The target was an SsgA family regulator of sporulation and cell division from Kitasatospora. Its binding site was a patch of β-strands and adjoining loops, with hydrophobic side chains lying among polar and charged ones.

Target sequence: MSDDQPGASGHPAASPGPLSLDIHQLVGFCGQRRSLRAEFRFDPAAALVVTVTFVAPEGRIPWVMGRDLLDQGLSVLGGLGDVQIWPVGPEGARTARLQLNHRDGMALFELPLPPLVRWLAATYRRVPAGAELRDVDWDAWAAALRESPEVRSD

Starting antibody Fv: VH: QVQLVQSGAEVKKPGASVKVSCKASGYTFTDYYMHWVRQAPGQGLEWIGYINPEDGDTYYNQKFKNRVTMTRDTSTSTAYMELSRLRSEDTAVYYCARWAVILLGPIIRFDIWGQGTTLTVSS VL: DIQMTQSPSSLSASVGDRVTITCKASQSIIYLGVDNLNWYQQKPGKAPKLLIYAASRLQSGVPSRFSGSGSGTDFTLTISPVQAEDFATYYCQQLFDIPATFGAGTKLELK

Folding the sequences together gives this model.
């Protein structure tokens, strides 16, 4: 039994709206950077992930990344492989680097930490760590996995 | 339609200065660095430098560092290049070019060019 | 500075020919796995026009008879088949490091 039921434990935390950040992409021509916007969105129904949309003149490029990975990267290196994030400079740094890796190429960004820290904290107030999967119908999901050809091949 | 339209031809004497304009339209001016490139008669292309229209940050090829100034006016979406202490060897066509980026790569190139401004420096 | 050496300086061709222009950088121009090599076409009295970027990617609106290849330091622009409108001067360019530098150009002339 859980005390996190909205009606039983008082008013639920409001879900944060999208966060829009002005960021820079490091583009390699002698340290040149270009400005673009990153829009962070959180859906409590898919609470394991955050969608980051990079808004650039060439288009809007969505990227799904782990919420916990993003949060870890606010203080230490977070992630391996497709998404890596880490703070820049000494303790108390106000910027982070974010690296995307994809078969079509790589991208490296710098972004401000304080607004991201506050926004992520709001997502954890709405859906705490360890609570991300409470609304999943595990019986239906487990049944679907047993019926899947890939799972049954054992 | 994306385009860069430059100011008209200039004739100057040695020792004078010239200021060339490059007006951008059809895109957000502050989203792209602007580069300047010149071409002397019968010769190849030579890079002069760039300006970031967002904050006015500039970088000049050392060959021109003490004689070139790049500025911009964001309210008119116009970049400027001024070259001082003109010499006969500054006779050339001067181009502005938009520096474009594709996110993954990143891939960079000069995708849109102005029509060119002819400068003649003669006594 | 990164030197960009183009060859030949000029060549003659007929409509329908296959032509190849080479460009050599004095050092590798790869950044994050991408070759920072661009090709431009310039006709007399006109501004340069971007043909190829990232060594091998075709700019929008450029005919598929243009292709680019190579990596690291050695690059090639191929035109096949040459058309009447392709007689022009071609420049390679690096955008790996400041200052941006161009090859000296290759003039393609009607035979």
């Amino acid at each position: 039994m859980s005390d996190d039921q909205p009606g039983a434990s008082g008013h639920p935390a409001a879900s944060p709206g999208p966060l829009s950040l002005d960021i820079h992409q490091l583009v390699g021509f002698c340290g040149q950077r270009r400005s673009l916007r990153a829009e962070f969105r959180f859906d409590p129904a898919a609470a394991l992930v955050v969608t980051v949309t990079f808004v650039a003149p060439e288009g809007r490029i969505p990227w799904v990344m782990g919420r916990d990975l993003l949060d870890q990267g606010l203080s230490v290196l977070g992630g391996l492989g497709d998404v890596q994030i880490w703070p820049v400079g000494p303790e108390g740094a106000r910027t982070a680097r974010l690296q995307l890796n994809h078969r079509d190429g790589m991208a490296l960004f710098e972004l401000p930490l304080p607004p991201l820290v506050r926004w992520l904290a709001a997502t954890y107030r709405r859906v705490p760590a360890g609570a991300e999967l409470r609304d999943v119908d595990w019986d239906a999901w487990a049944a679907a996995l047993r019926e899947s050809p890939e799972v049954r091949s054992d | 339609q994306v385009q860069l339209v430059q100011s008209g031809a200039e004739v100057k004497k040695p020792g004078a200065s010239v200021k060339v304009s490059c007006k951008a339209s059809g895109y957000t001016f502050t989203d792209y660095y602007m580069h300047w490139v010149r071409q002397a008669p019968g010769q190849g292309l030579e890079w002069i430098g760039y300006i970031n229209p967002e904050d006015g940050d500039t970088y000049y090829n050392q060959k021109f560092k003490n004689r070139v100034t790049m500025t911009r006016d964001t309210s008119t979406s116009t970049a400027y290049m001024e070259l001082s202490r003109l010499r006969s060897e500054d006779t050339a066509v001067y181009y502005c070019a938009r520096w474009a980026v594709i996110l993954l790569g990143p891939i960079i190139r000069f995708d849109i060019w102005g029509q060119g401004t002819t400068l003649t420096v003669s006594s | 500075d990164i030197q960009m050496t183009q060859s030949p300086s000029s060549l003659s061709a007929s409509v329908g020919d296959r032509v190849t222009i080479t460009c050599k950088a004095s050092q590798s121009i790869i950044y994050l796995g991408v070759d920072n090599l661009n090709w431009y076409q310039q006709k007399p009295g006109k501004a340069p026009k971007l043909l190829i970027y990232a060594a091998s990617r075709l700019q929008s609106g450029v005919p598929s008879r243009f292709s680019g290849s190579g990596s690291g330091t050695d690059f090639t622009l191929t035109i096949s088949p040459v058309q009447a409108e392709d007689f022009a001067t071609y420049y390679c360019q690096q955008l790996f490091d400041i200052p941006a530098t161009f090859g000296a150009g290759t003039k393609l002339e009607l035979k």

All structures and binding changes described here were predicted by computer, and none was observed in an experiment. Binder residues carry HC or LC for the heavy or light chain, unprefixed residues belong to the target, and numbering is sequential along each chain.

In the starting model, CDR-H3 lay across the site, with HC L103 against F54, I61 and F109, and HC W99, HC V101 and HC P106 around V27. The light chain met the loop from V27 to C30, while CDR-H1 reached Q32, R33 and P57. This design was the first running best.

The first candidate, HC P106→L + LC L95→M, showed reduced predicted binding. The proline had rested on V27 and the light-chain leucine on F29. No reliable bound structure emerged, and the pair alone could not show which replacement was responsible.

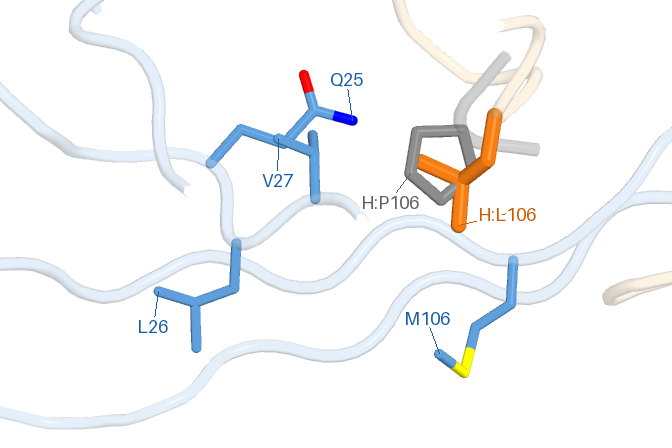
HC P106→L near Q25, L26, V27 and M106, with the old side chain gray, the new one orange and target residues blue. These views use one predicted model apiece and draw its polar contacts as dashes; the text follows the consensus of the predictions, so the two can differ.

With HC L104→F + LC Y31→S, modelled engagement with the target faded. HC L104 had touched H102 and M106, while LC Y31 had covered V27 and G28. One replacement added a ring and the other removed one, so either could have spoiled the fit, but the new contacts were too uncertain to read.

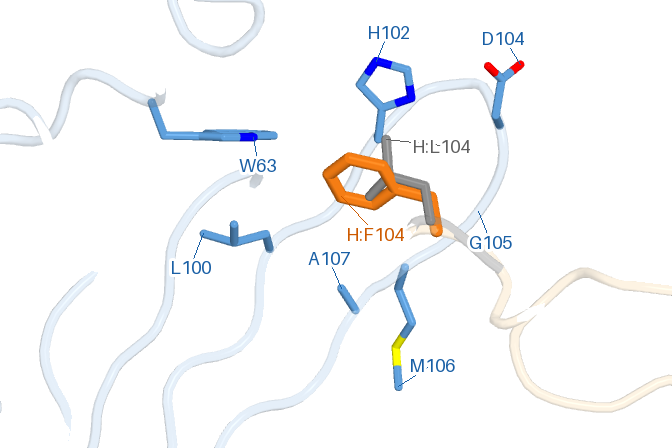
HC L104→F among W63, H102, M106 and their neighbours.

Introducing HC L104→S gave looser predicted binding. The model could not place this candidate with confidence. Serine is small and polar, so it probably could not supply the packing that leucine had offered H102 and M106.

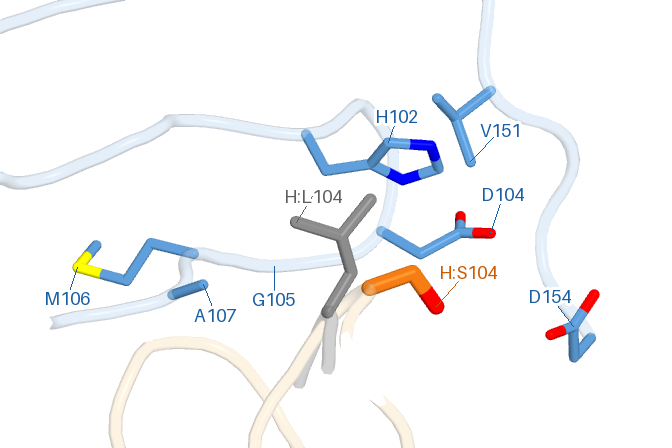
HC L104→S beside H102, D104, G105 and M106.

The HC V101→K variant showed weaker computed binding. Valine had sat against V27 and R34. Lysine would bring a long, positively charged chain next to a hydrophobic residue and an arginine, a plausible mismatch, although there was no dependable structure to confirm it.

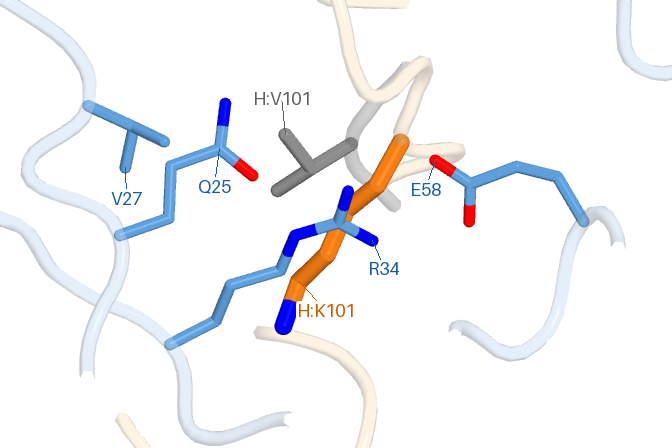
HC V101→K with Q25, V27, R34 and E58.

For HC P106→L alone, predicted engagement also fell, so this replacement was harmful even without its earlier light-chain partner. The leucine's contacts remained unresolved. Proline restricts the backbone, and it may have shaped CDR-H3 as well as touching V27.

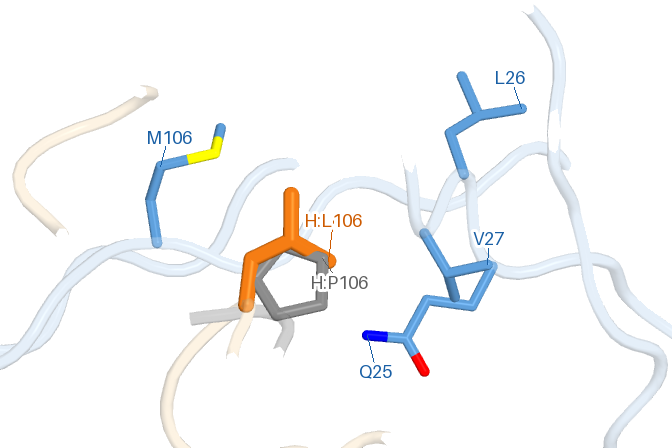
HC P106→L next to Q25, L26, V27 and M106.

When LC L32→I was introduced, the model predicted looser binding. Leucine in this CDR-L1 position had leaned on M106. Isoleucine is the same size but branches closer to the backbone, which may have disturbed that fit, though no trustworthy arrangement was available to inspect.

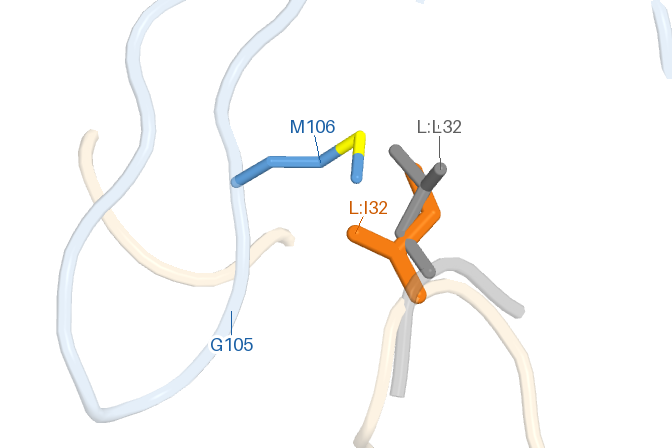
LC L32→I near G105 and M106.

The HC W99→S candidate showed reduced binding in the prediction. Tryptophan had spanned V27 and Q32, a reach that serine cannot match. The complex was left uncertain, but lost packing surface was a reasonable explanation.

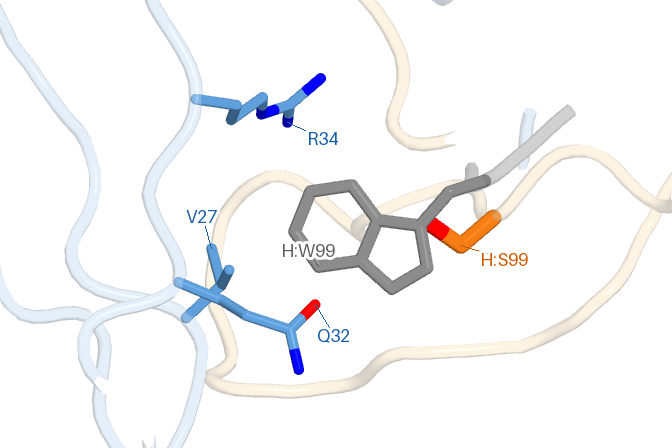
HC W99→S alongside V27, Q32 and R34.

With HC Y33→K, predicted engagement intensified greatly, and this candidate became the running best. The CDR-H1 tyrosine had lain against Q32 and R33 and hydrogen-bonded to the backbone of R33. Lysine kept only the hydrogen bond, and the antibody shifted on the target. HC W99 gained packing with R34, HC L103 with E58 and HC L104 with I61, while hydrogen bonds from HC E54 to S35, HC L103 to Q25 and HC G105 to M106 disappeared. Exchanging a stiff ring for a flexible chain may have let CDR-H3 settle more comfortably.

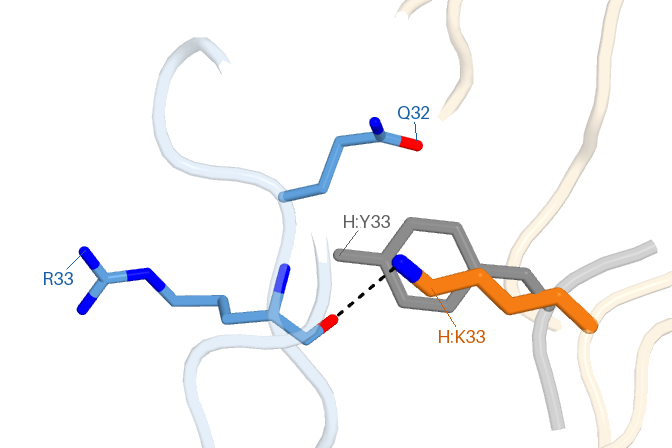
HC Y33→K beside Q32 and R33.

Adding HC I102→T + LC F96→Y to that design gave tighter predicted binding, and both replacements were carried forward. At HC 102, threonine only grazed R34 and E58, as isoleucine had, and also brushed Q25. In CDR-L3, tyrosine preserved phenylalanine's packing with F29 and its backbone hydrogen bonds to F29 and Q32. Nearby, HC L103 regained its bond to Q25 but lost packing with E58, and HC L104 traded its I61 contact and a bond to H102 for contacts with D104 and G105. Threonine may have suited its polar surroundings better, but neither replacement was tested alone.

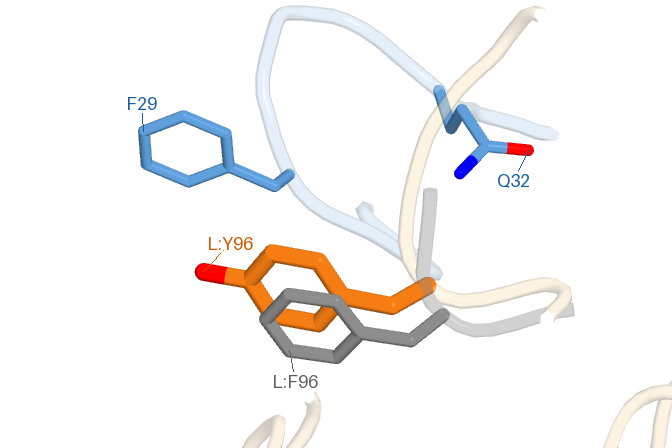
LC F96→Y with F29 and Q32.

The HC V101→N variant showed sharply reduced predicted binding and had no well-defined position on the target. Valine had still been nestled against V27 and R34. Since neutral asparagine lost ground as lysine had, the position seemed to need a compact hydrophobic side chain, beyond simply avoiding positive charge.

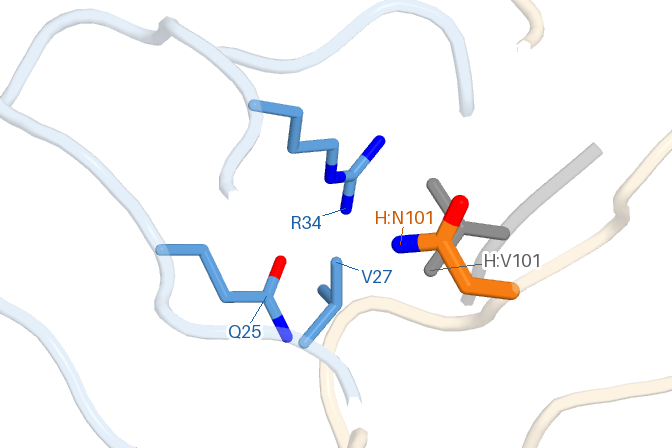
HC V101→N near Q25, V27 and R34.

With HC W99→D + HC V101→E, computed engagement faded badly. Both original residues had pressed against V27 and R34. Acids might look like natural partners for an arginine, but no credible complex formed in the model. Any attraction was probably outweighed by losing nonpolar packing and putting charges beside V27.

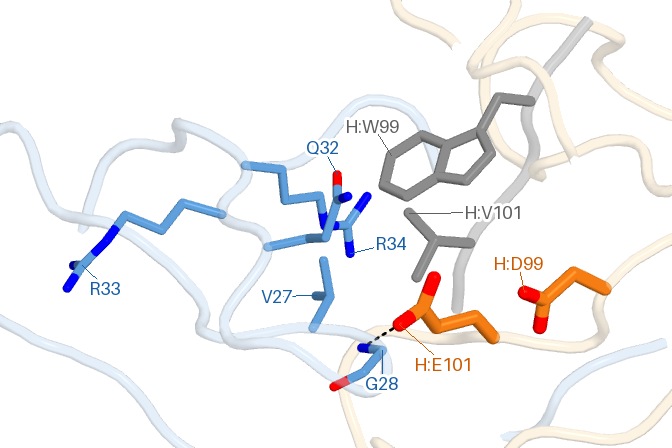
HC W99→D + HC V101→E among V27, G28, Q32, R33 and R34.

Introducing LC L95→Y led to much looser predicted binding. In the running best, this CDR-L3 leucine only skimmed Q32, and the tyrosine only skimmed F29. Elsewhere, HC W99 left V27 and R34 for F29, and LC Y96 lost its packing with F29. New hydrogen bonds from HC Y50 to Q32 and LC R57 to the D104 backbone did not compensate. The larger ring apparently did its damage by rearranging its neighbours.

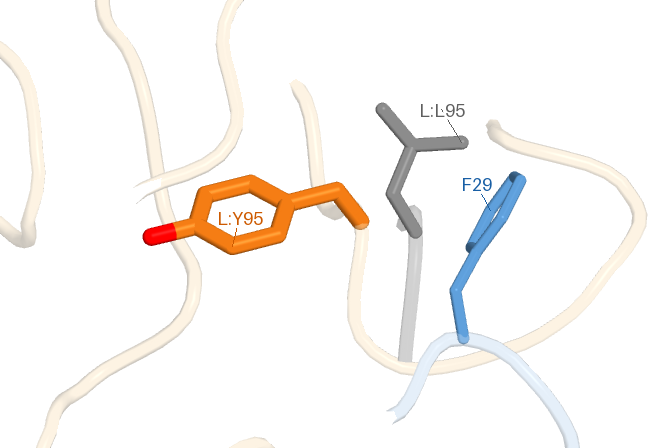
LC L95→Y next to F29.

The LC V34→T + LC Y96→T candidate showed improved predicted binding and became the running best. LC 34, in CDR-L1, had no persistent target contact before or after. LC T96 retained the packing with F29 and both backbone hydrogen bonds, so these did not require an aromatic ring. LC I2 and LC Y31 now reached F29 too, perhaps because the smaller residue made room, although the gain could not be assigned to either replacement.

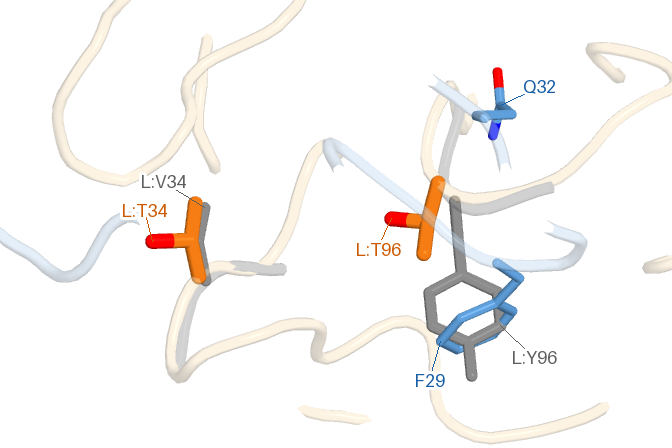
LC V34→T + LC Y96→T with F29 and Q32.

For HC P106→H, modelled engagement dropped steeply. Histidine kept proline's contact with V27 and even added a hydrogen bond to the L26 backbone, but HC L104 lost touch with G105, and LC L32 with A107. Together with the leucine result, this suggested that proline's compact, constrained shape mattered more than an extra bond.

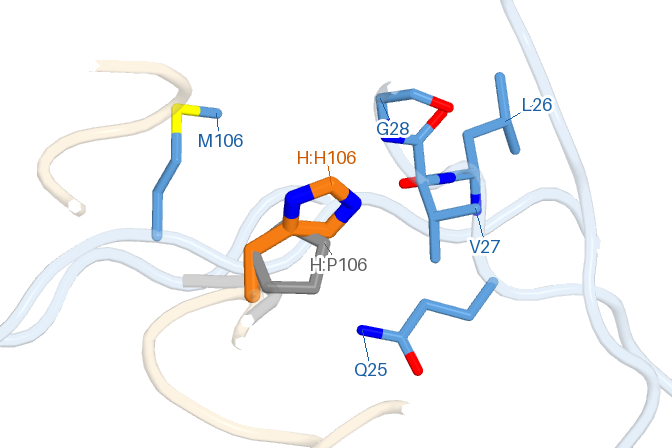
HC P106→H near L26, V27, G28 and M106.

When LC Y31→E + LC D97→E went in, predicted binding loosened. The tyrosine had stretched along L26, V27, G28 and F29 and bonded to the L26 backbone, whereas glutamate managed only packing with G28 and a bond to the F29 backbone. At LC 97, contact with F29 became marginal. HC H35 and HC Y50 picked up contacts, but HC W99, HC T102 and LC I2 each lost one. Removing the broad ring was a plausible cause, though not an isolated one.

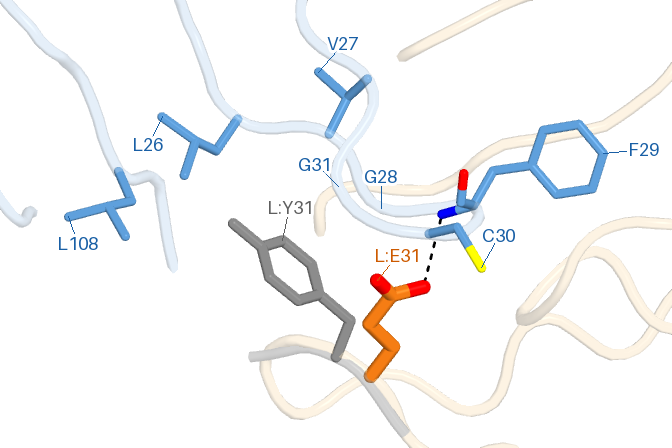
LC Y31→E beside L26, V27, G28, F29 and C30.

The HC I108→Y + LC I30→V variant showed greatly reduced predicted binding. Tyrosine touched V27 as the CDR-H3 isoleucine had, while the CDR-L1 valine gave up a faint contact with F29. HC W99 lost its packing with R34, and HC V101 lost both its V27 contact and its backbone bond to R34. The tyrosine may have crowded this cluster, but the light-chain replacement could also have contributed.

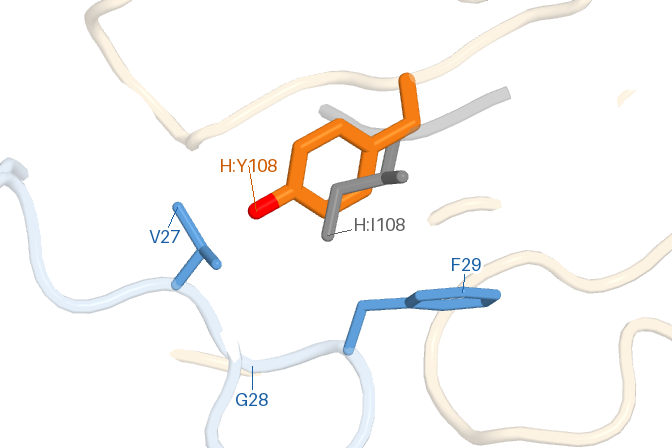
HC I108→Y with V27, G28 and F29.

The best design overall carried HC Y33→K + HC I102→T + LC V34→T + LC F96→T, the last by way of tyrosine. It was predicted to bind far better than the start, with a confidently modelled interface.

Final sequence: VH: QVQLVQSGAEVKKPGASVKVSCKASGYTFTDYKMHWVRQAPGQGLEWIGYINPEDGDTYYNQKFKNRVTMTRDTSTSTAYMELSRLRSEDTAVYYCARWAVTLLGPIIRFDIWGQGTTLTVSS VL: DIQMTQSPSSLSASVGDRVTITCKASQSIIYLGTDNLNWYQQKPGKAPKLLIYAASRLQSGVPSRFSGSGSGTDFTLTISPVQAEDFATYYCQQLTDIPATFGAGTKLELK

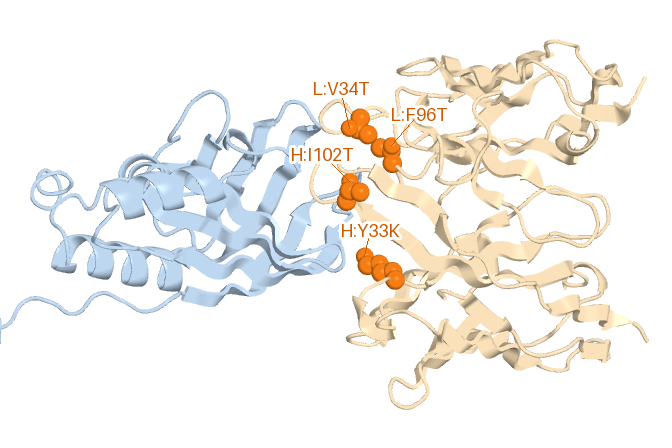
The whole final complex, with the target pale blue, the binder pale orange and side chains that differ from the start as orange spheres.

Taken together, the predictions favored close hydrophobic packing around V27. That meant a broad tryptophan at HC 99, a compact valine at HC 101, proline at HC 106 and probably isoleucine at HC 108. Leucines at HC 103, HC 104 and LC 32 covered the neighbouring surface, while the CDR-H3 backbone bonded to Q25, R34, E58 and M106. Around F29, the preferred arrangement had tyrosine at LC 31 and backbone hydrogen bonds from LC 96, where threonine was enough, though the evidence for both came from paired replacements. At HC 33, lysine was strongly favored over tyrosine as a partner for the R33 backbone.

The predictions disfavored polar or charged replacements at HC 99, HC 101 and HC 104, loss of the proline, altered branching at LC 32, and a bulky ring at LC 95 or possibly HC 108. Extra hydrogen bonds did not rescue the candidates that lost packing around V27.